# Tuning a nanobody against a Dyella VirB7 lipoprotein

A tyrosine sits on a helix of our target, with a leucine next door and a glutamate one turn along. It is the landmark of a site on VirB7, a putative type IV secretion system lipoprotein from Dyella.

Target sequence: MKRLIAVALATLALAACSSGPSTDDVKAAVRKQMTAIGGSQAADLYAREIDAIKVLGCKSVDHGYECDVQGVGGVQRQRFVKTDDGWALAQ

The binder is a nanobody of 117 residues.

Starting sequence: EVQLVESGGGLVQPGRSLTLSCAASGSLSYGNQDGWYRQAPGKQRELVAAIKREEPVHADSVKGRFTISRDNAKNSIYLQMNSLRPEDTALYYCARPNPMSPFKFYWGQGTQVTVSS

A model of the two together, with the target as the first chain:
């Protein structure tokens, strides 16, 4: 019995590594974009809207992941790509 | 699609005032959080002021000197800039974020403000 539990944990770890961005990944990507737009005070201005973000689901596409992102004003479909600095919004 | 057109920039002496205007066209966005941003040569763009719902928010560097306002009937925002300083020299942009998608902004082409003796 003890040996079977270890095998099951290894298979779950492999599945987790292939996922698109998490909710925390998307929040970080949006905060990074807001900082690039208008500095730290711009990111602070939108902090509550960013903190309200939830990722409802993602699907793999040709270049990155297309995700349904819930915000304060509703659900928006947005594509994300993984970069050297973490996840970033794509056009 | 939203189009934004800034006006009112110019060359002024330190201590003087300017009023910037931004006329928006196109569809109104729900929950407008229109704002002013500026970029000086060689620096990153920074927030100057925004209206979040009905509450004006000003960057620390301009508090007490600049005032943002909005006229919803004219779909326009304004920036009253008093006590201008050389460090206020920048290209000033108005921007309208999409409140349903905080990662999408509409930008104007900008208006130059130069404060020099």
């Amino acid at each position: 019995m003890k040996r079977l539990i270890a095998v099951a944990l290894a298979t779950l770890a492999l599945a987790a590594c292939s996922s698109g961005p998490s909710t925390d990944d998307v929040k970080a990507a949006v905060r990074k974009q807001m900082t690039a737009i208008g500095g730290s005070q711009a990111a602070d201005l939108y902090a509550r809207e960013i903190d309200a973000i939830k990722v409802l689901g993602c699907k793999s596409v040709d270049h990155g992941y297309e995700c349904d992102v819930q915000g304060v004003g509703g659900v928006q479909r947005q594509r994300f790509v993984k970069t050297d600095d973490g996840w970033a919004l794509a056009q | 699609e939203v189009q934004l057109v800034e006006s009112g920039g110019g060359l002024v002496q330190p201590g003087r005032s300017l009023t910037l205007s931004c006329a928006a066209s196109g569809s109104l966005s729900y929950g407008n959080q229109d704002g002013w941003y500026r970029q000086a040569p060689g620096k990153q763009r920074e927030l100057v002021a925004a209206i979040k719902r009905e509450e004006p928010v000003h960057a620390d560097s301009v508090k007490g000197r600049f005032t943002i306002s909005r006229d919803n009937a004219k779909n326009s925002i304004y920036l009253q800039m008093n006590s201008l300083r050389p460090e206020d020299t920048a290209l000033y942009y108005c921007a309208r974020p999409n409140p349903m998608s905080p990662f999408k902004f509409y930008w104007g082409q900008g208006t130059q403000v130069t404060v020099s003796s």

Every verdict on binding here comes from a predicted interface, with structures and outcomes alike computed rather than measured. Numbering runs sequentially along each chain, not by an antibody scheme.

At the start, the nanobody's framework lies against the target's Ile37 to Leu45 stretch, while its CDR1 and CDR3 loops reach that tyrosine, Tyr46. Each variant is built on the best design so far, the current lead.

## 1. Val57 to Asn and Pro97 to Arg

Val57 in CDR2 rests against target Leu45, and Pro97 in CDR3 grazes target Tyr46. Scored against the target, the double variant shows a predicted gain in affinity and becomes the current lead.

Asn57 keeps the Leu45 contact. Arg97 lies along Tyr46 and forms a salt bridge with target Glu49, while the binder's Lys52 loses its own. A long, positive side chain plausibly suits an aromatic ring beside an acid, though neither mutation is tested alone.

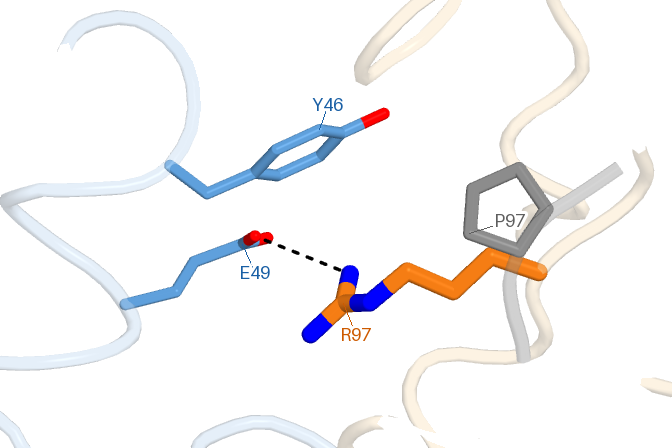
Pro97 to Arg beside target Tyr46 and Glu49, with the old side chain gray, the new one orange and target residues blue. The close-ups each come from a single predicted structure, whose polar contacts are dashed; the text follows the consensus of the predictions, so the two can differ.

## 2. Pro102 to Leu

Pro102 in CDR3 only brushes target Gln76. The leucine variant is predicted to be a better binder than the current lead, and is carried forward.

Leu102 settles against Val69, Gln76 and Gln78 on the target's strands, and its neighbor Phe103 gains target Ile50. Leucine probably covers surface that the compact proline ring cannot reach.

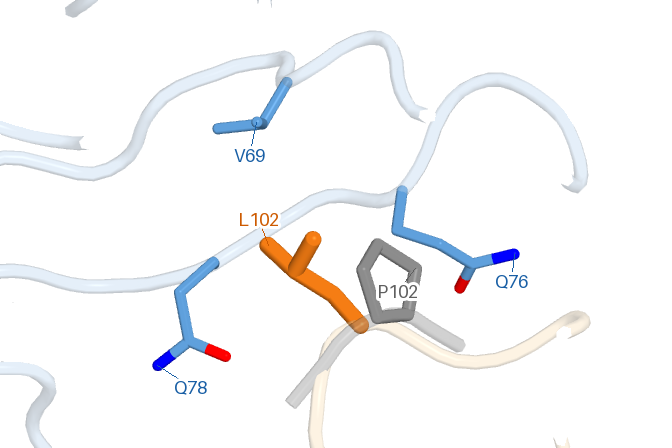
Pro102 to Leu, with target Val69, Gln76 and Gln78.

## 3. Arg97 to Asn, Leu102 to Ile and Phe105 to Gln

In CDR3, Arg97 engages target Tyr46 and Glu49, Leu102 covers the strands, and Phe105 spans target Met34, Ile37 and Tyr46. With these mutations, the binder is modelled as a weaker hit, and the current lead stays.

Asn97 loses the salt bridge, Ile102 shifts toward target Glu49 and Ile50, and Gln105 hardly reaches the ring's former partners. Any of these could contribute.

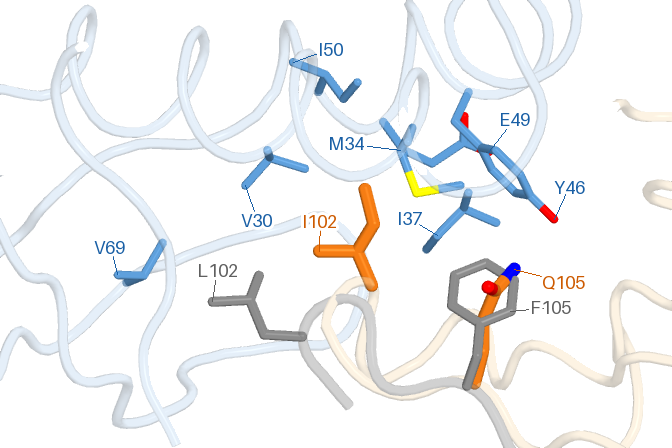
Leu102 to Ile and Phe105 to Gln, with target Val30, Met34, Ile37, Tyr46, Glu49, Ile50 and Val69.

## 4. Phe105 to Ile

Here Phe105, lying across target Met34, Ile37 and Tyr46, changes alone. The prediction is a loss in affinity, so phenylalanine stays.

Ile105 retains only Ile37, and the binder's Arg97 loses its salt bridge. Being hydrophobic seems insufficient here: spanning these helical residues probably takes a broad, flat ring.

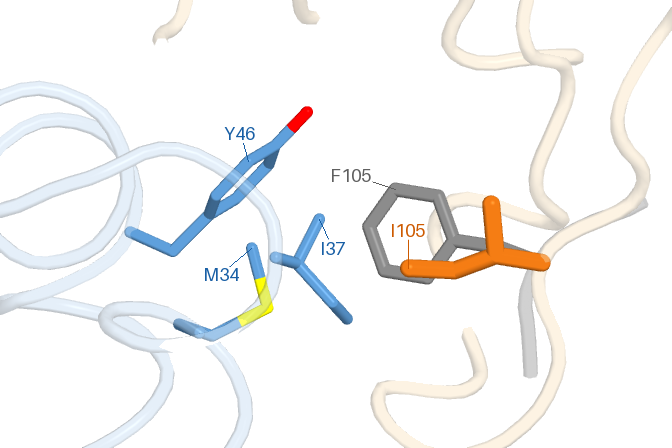
Phe105 to Ile, with target Met34, Ile37 and Tyr46.

## 5. Asn57 to Asp

Asn57 in CDR2 leans on target Leu45. The aspartate variant is computed to bind worse than the current lead and is dropped.

Asp57 still touches Leu45, while binder Gln33 loses a hydrogen bond to target Tyr46. Since the shape hardly changes, charge is the likelier cause: a carboxylate is costly to shield from water against a leucine.

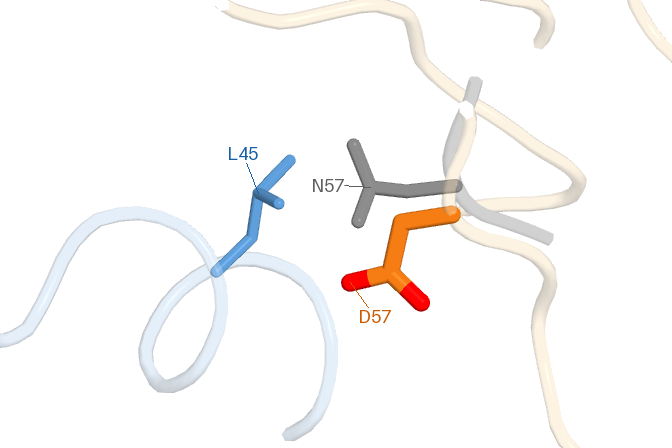
Asn57 to Asp, with target Leu45.

## 6. Lys52 to Tyr, Leu102 to Asn and Phe105 to Tyr

In the current lead, CDR2's Lys52 hydrogen-bonds to the backbone of target Leu45 and again pairs with Glu49. Leu102 meets the target's strands, and Phe105 its helices. This binder is a far weaker predicted hit and is set aside.

Tyr52 touches target Leu45 and Tyr46 without the lysine's polar bonds, Asn102 only skims target Gln78, and Tyr105 misses Tyr46. Losses at separate parts of the site may add up.

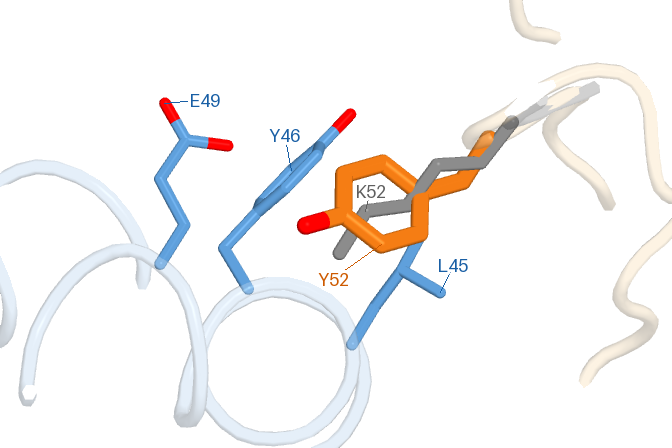
Lys52 to Tyr, with target Leu45, Tyr46 and Glu49.

## 7. Met100 to Arg

Met100 in CDR3 lies over target Gly73 and makes a backbone hydrogen bond to target Gln76. Predicted affinity is essentially unchanged, so the current lead stays.

Arg100 keeps both interactions. Its long stem can probably stand in for methionine, and a backbone bond needs no particular side chain.

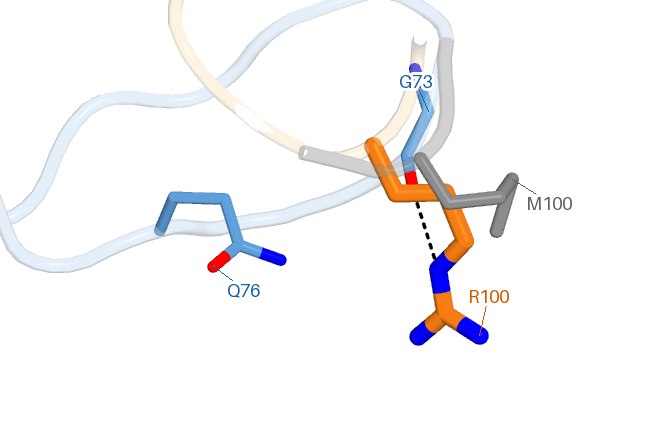
Met100 to Arg, with target Gly73 and Gln76.

## 8. Phe105 to Asn

Phe105, the ring against target Met34, Ile37 and Tyr46, becomes a small amide. This variant is modelled as a worse binder than the current lead and is not kept.

Asn105 just grazes Ile37. Binder Arg97 also loses its salt bridge, and Leu102 leaves target Val69. Isoleucine at 105 has the same side effects, suggesting that the ring helps position the whole loop.

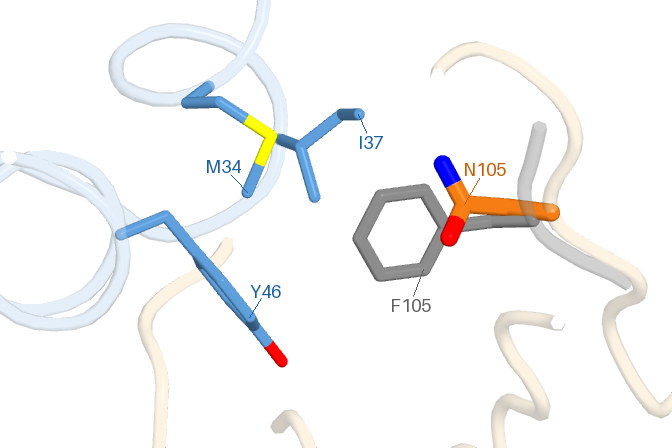
Phe105 to Asn, with target Met34, Ile37 and Tyr46.

## 9. Phe103 to Leu

Phe103 in CDR3 nestles among target Val30, Met34, Ile50 and Ile53. With leucine, the binder is a comparable predicted hit, and the current lead stands.

Leu103 keeps Val30 and Met34 and trades the isoleucines for target Gln33 and Leu89. This hydrophobic patch apparently offers more than one way to seat a sizeable nonpolar group.

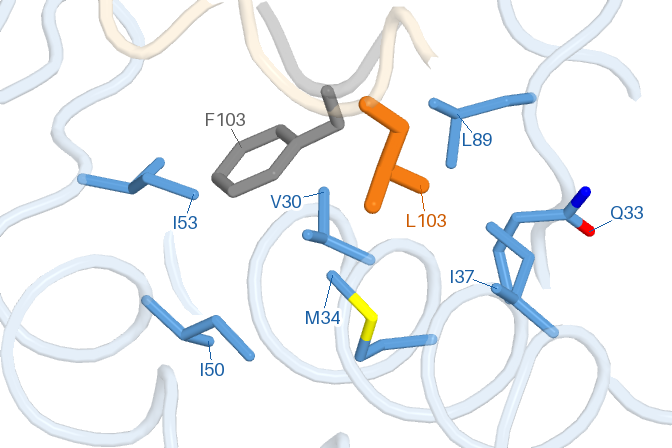
Phe103 to Leu, with target Val30, Gln33, Met34, Ile37, Ile50, Ile53 and Leu89.

## 10. Gln33 to Val and Lys104 to Gly

The binder's Gln33, in CDR1, hydrogen-bonds to target Tyr46 and Glu49, while Lys104 in CDR3 has no lasting target contact. The variant shows no real change in computed affinity, and neither mutation is kept.

Val33 rests against Tyr46, Gly104 stays clear of the target, and binder Arg97 loses its salt bridge. Either these polar bonds are worth little, or the new nonpolar contact compensates.

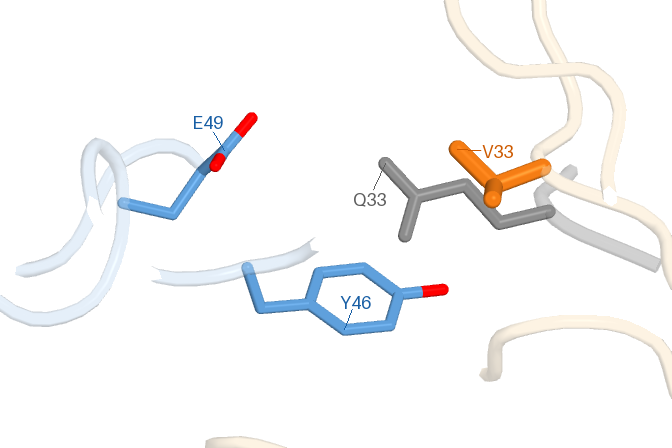
Binder Gln33 to Val, with target Tyr46 and Glu49.

## 11. Asn57 to Gly, Phe103 to Val and Phe105 to Tyr

Asn57 touches target Leu45, and the two phenylalanines cover the hydrophobic surface around target Met34. The variant is predicted to bind far worse than the current lead and is discarded.

Gly57 loses Leu45, Val103 reaches only target Gln33 and Leu89, and Tyr105 again misses target Tyr46. Thinner hydrophobic packing is a likely cause, though the mutations' shares cannot be separated.

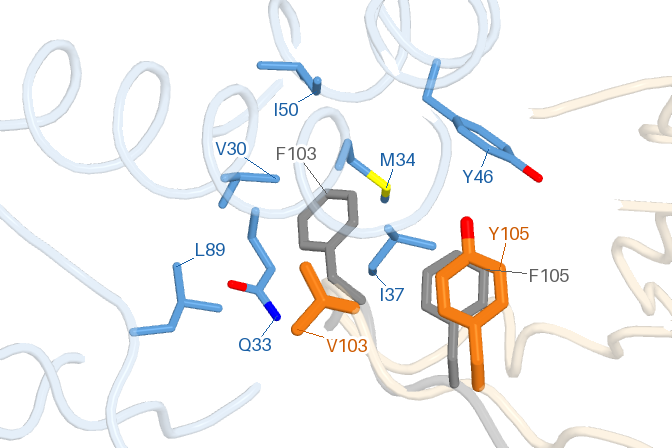
Phe103 to Val and Phe105 to Tyr, with target Val30, Gln33, Met34, Ile37, Tyr46, Ile50 and Leu89.

## 12. Met100 to Ser

Met100, which covers target Gly73 and bonds through its backbone to target Gln76, now shrinks. The modelled result is a hit comparable to the current lead, which stays.

Ser100 keeps only a faint contact with Gly73, and the hydrogen bond is gone. With both arginine and serine tolerated, this position seems to contribute little.

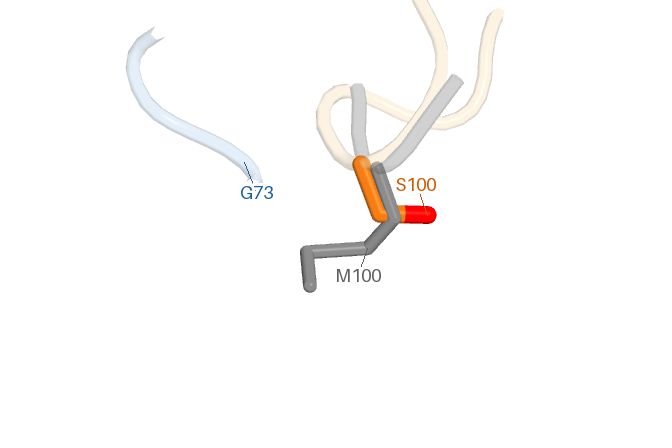
Met100 to Ser, with target Gly73.

## 13. Ala59 to Tyr, Pro99 to Gly and Met100 to Ser

Ala59 in CDR2 brushes target Gln41. In CDR3, Pro99 skims target Glu49 and Gly73, and Met100 meets Gly73 and Gln76. Together the mutations give a predicted loss in affinity and are dropped.

Tyr59 gains contact with target Gln41 and Leu45, but binder Asp60 loses its backbone bond to Gln41. Gly99 makes only glancing contacts, and Ser100 sits against Gly73. Since Ser100 is tolerated alone, suspicion falls on the bulky tyrosine or a loop loosened by glycine.

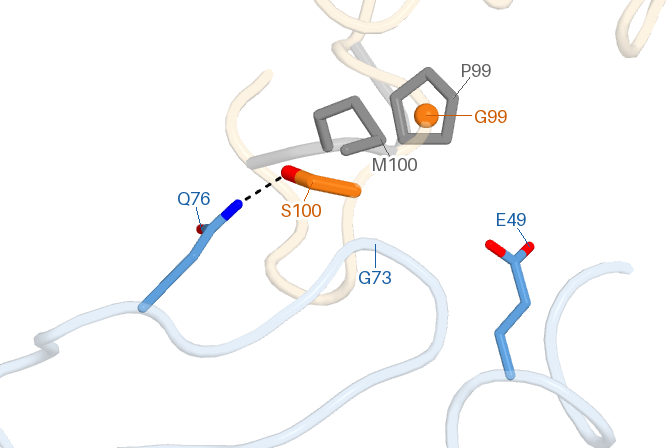
Met100 to Ser and Pro99 to Gly, with target Glu49, Gly73 and Gln76.

## 14. Lys52 to Ile

Lys52 lies against target Leu45, bonds to its backbone and pairs with target Glu49. The isoleucine variant is expected to bind about as well as the current lead, so lysine remains.

Ile52 gives up the polar bonds and rests against target Leu45 and Tyr46. Nonpolar contact apparently makes a fair exchange here.

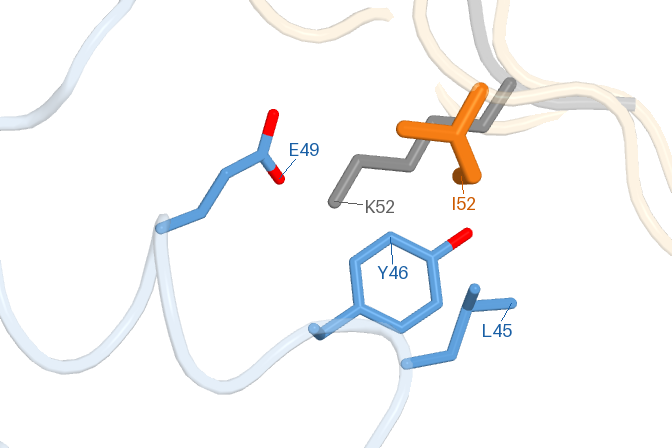
Lys52 to Ile, with target Leu45, Tyr46 and Glu49.

## 15. Pro99 to Leu, Ser101 to Arg and Lys104 to Asn

In CDR3, Pro99 grazes target Glu49 and Gly73, Ser101 brushes target Gln76, and Lys104 has no stable partner on the target. This binder is a stronger predicted hit and becomes the current lead.

Leu99 makes a backbone hydrogen bond to Gln76, Arg101 lightly touches target Gln76 and Gln91, and Asn104 stays free. Replacing proline frees a backbone NH and relaxes the loop's geometry, which may allow the new bond, but the credit belongs to the trio.

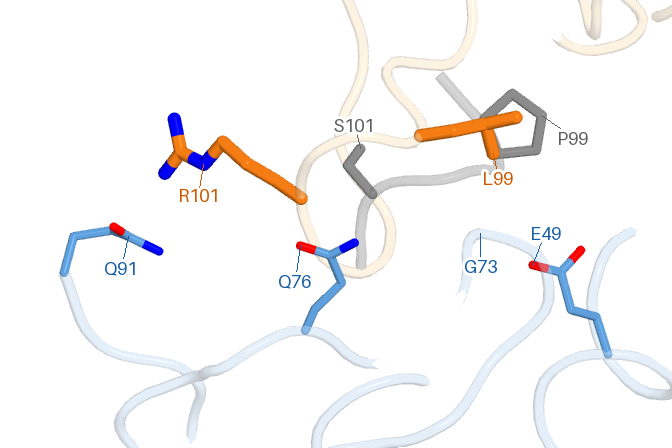
Pro99 to Leu and Ser101 to Arg, with target Glu49, Gly73, Gln76 and Gln91.

## 16. Lys52 to Phe, Arg97 to Trp and Leu99 to Tyr

Lys52 bonds to the backbone of target Leu45, Arg97 pairs with target Glu49, and Leu99 bonds to target Gln76. The variant shows a large predicted loss in affinity and is not kept.

All the rings find target surface: Phe52 at Leu45, Tyr46 and Glu49, Trp97 at Tyr46, and Tyr99 at Val72 and Gly73. However, the old residues' polar bonds vanish, and a new salt bridge from binder Arg53 to Glu49 does not rescue the variant. Crowding around Tyr46 may add to the cost.

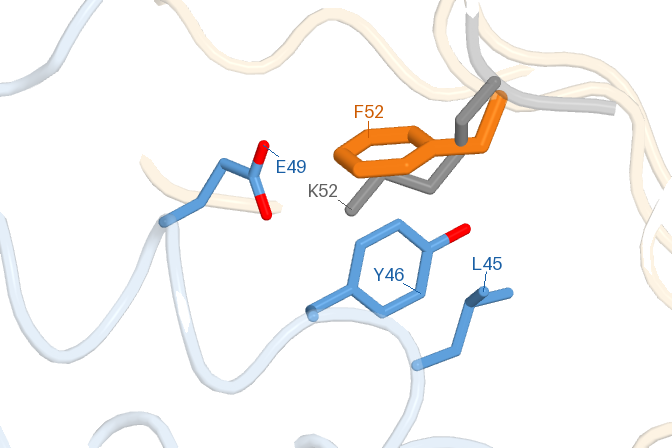
Lys52 to Phe, with target Leu45, Tyr46 and Glu49.

## What this target wants

The best design overall is variant 15, predicted to bind far better than the start, with a confidently modelled interface. It carries Val57 to Asn, Pro97 to Arg, Pro99 to Leu, Ser101 to Arg, Pro102 to Leu and Lys104 to Asn.

Final sequence: EVQLVESGGGLVQPGRSLTLSCAASGSLSYGNQDGWYRQAPGKQRELVAAIKREEPNHADSVKGRFTISRDNAKNSIYLQMNSLRPEDTALYYCARRNLMRLFNFYWGQGTQVTVSS

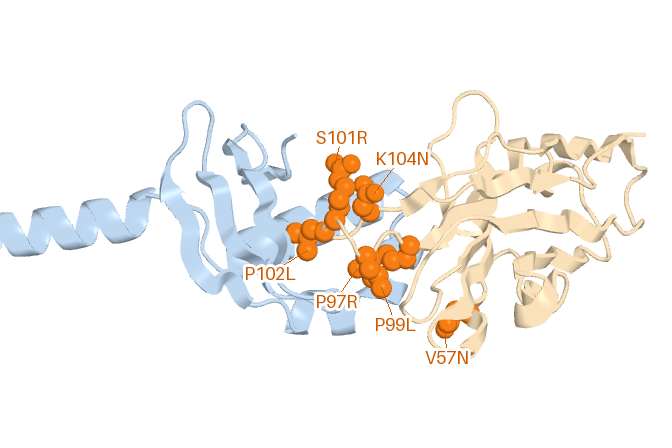
The final complex, with the target pale blue, the binder pale orange and the side chains that differ from the start as orange spheres.

The predictions favor a hydrophobic core in CDR3: Phe105 across target Met34, Ile37 and Tyr46, Leu102 against the strands, and phenylalanine or leucine at 103 near target Val30. Beside it, the unmutated framework residues Arg45, Leu47 and Asp60 hydrogen-bond to the target's Ile37 to Gln41 stretch.

Around that core, they favor a design with Arg97 near target Glu49, an uncharged residue at 57 against target Leu45, and a backbone bond from position 99 to target Gln76. Every improving step replaces a CDR3 proline with a longer side chain, though only position 102 is tested alone. Binder positions 33, 100 and 104 look tolerant, and 52 accepts lysine or isoleucine.

The predictions argue against shrinking Phe105, placing a negative charge at 57, or loading several large aromatics around the target's Tyr46 at the expense of polar bonds.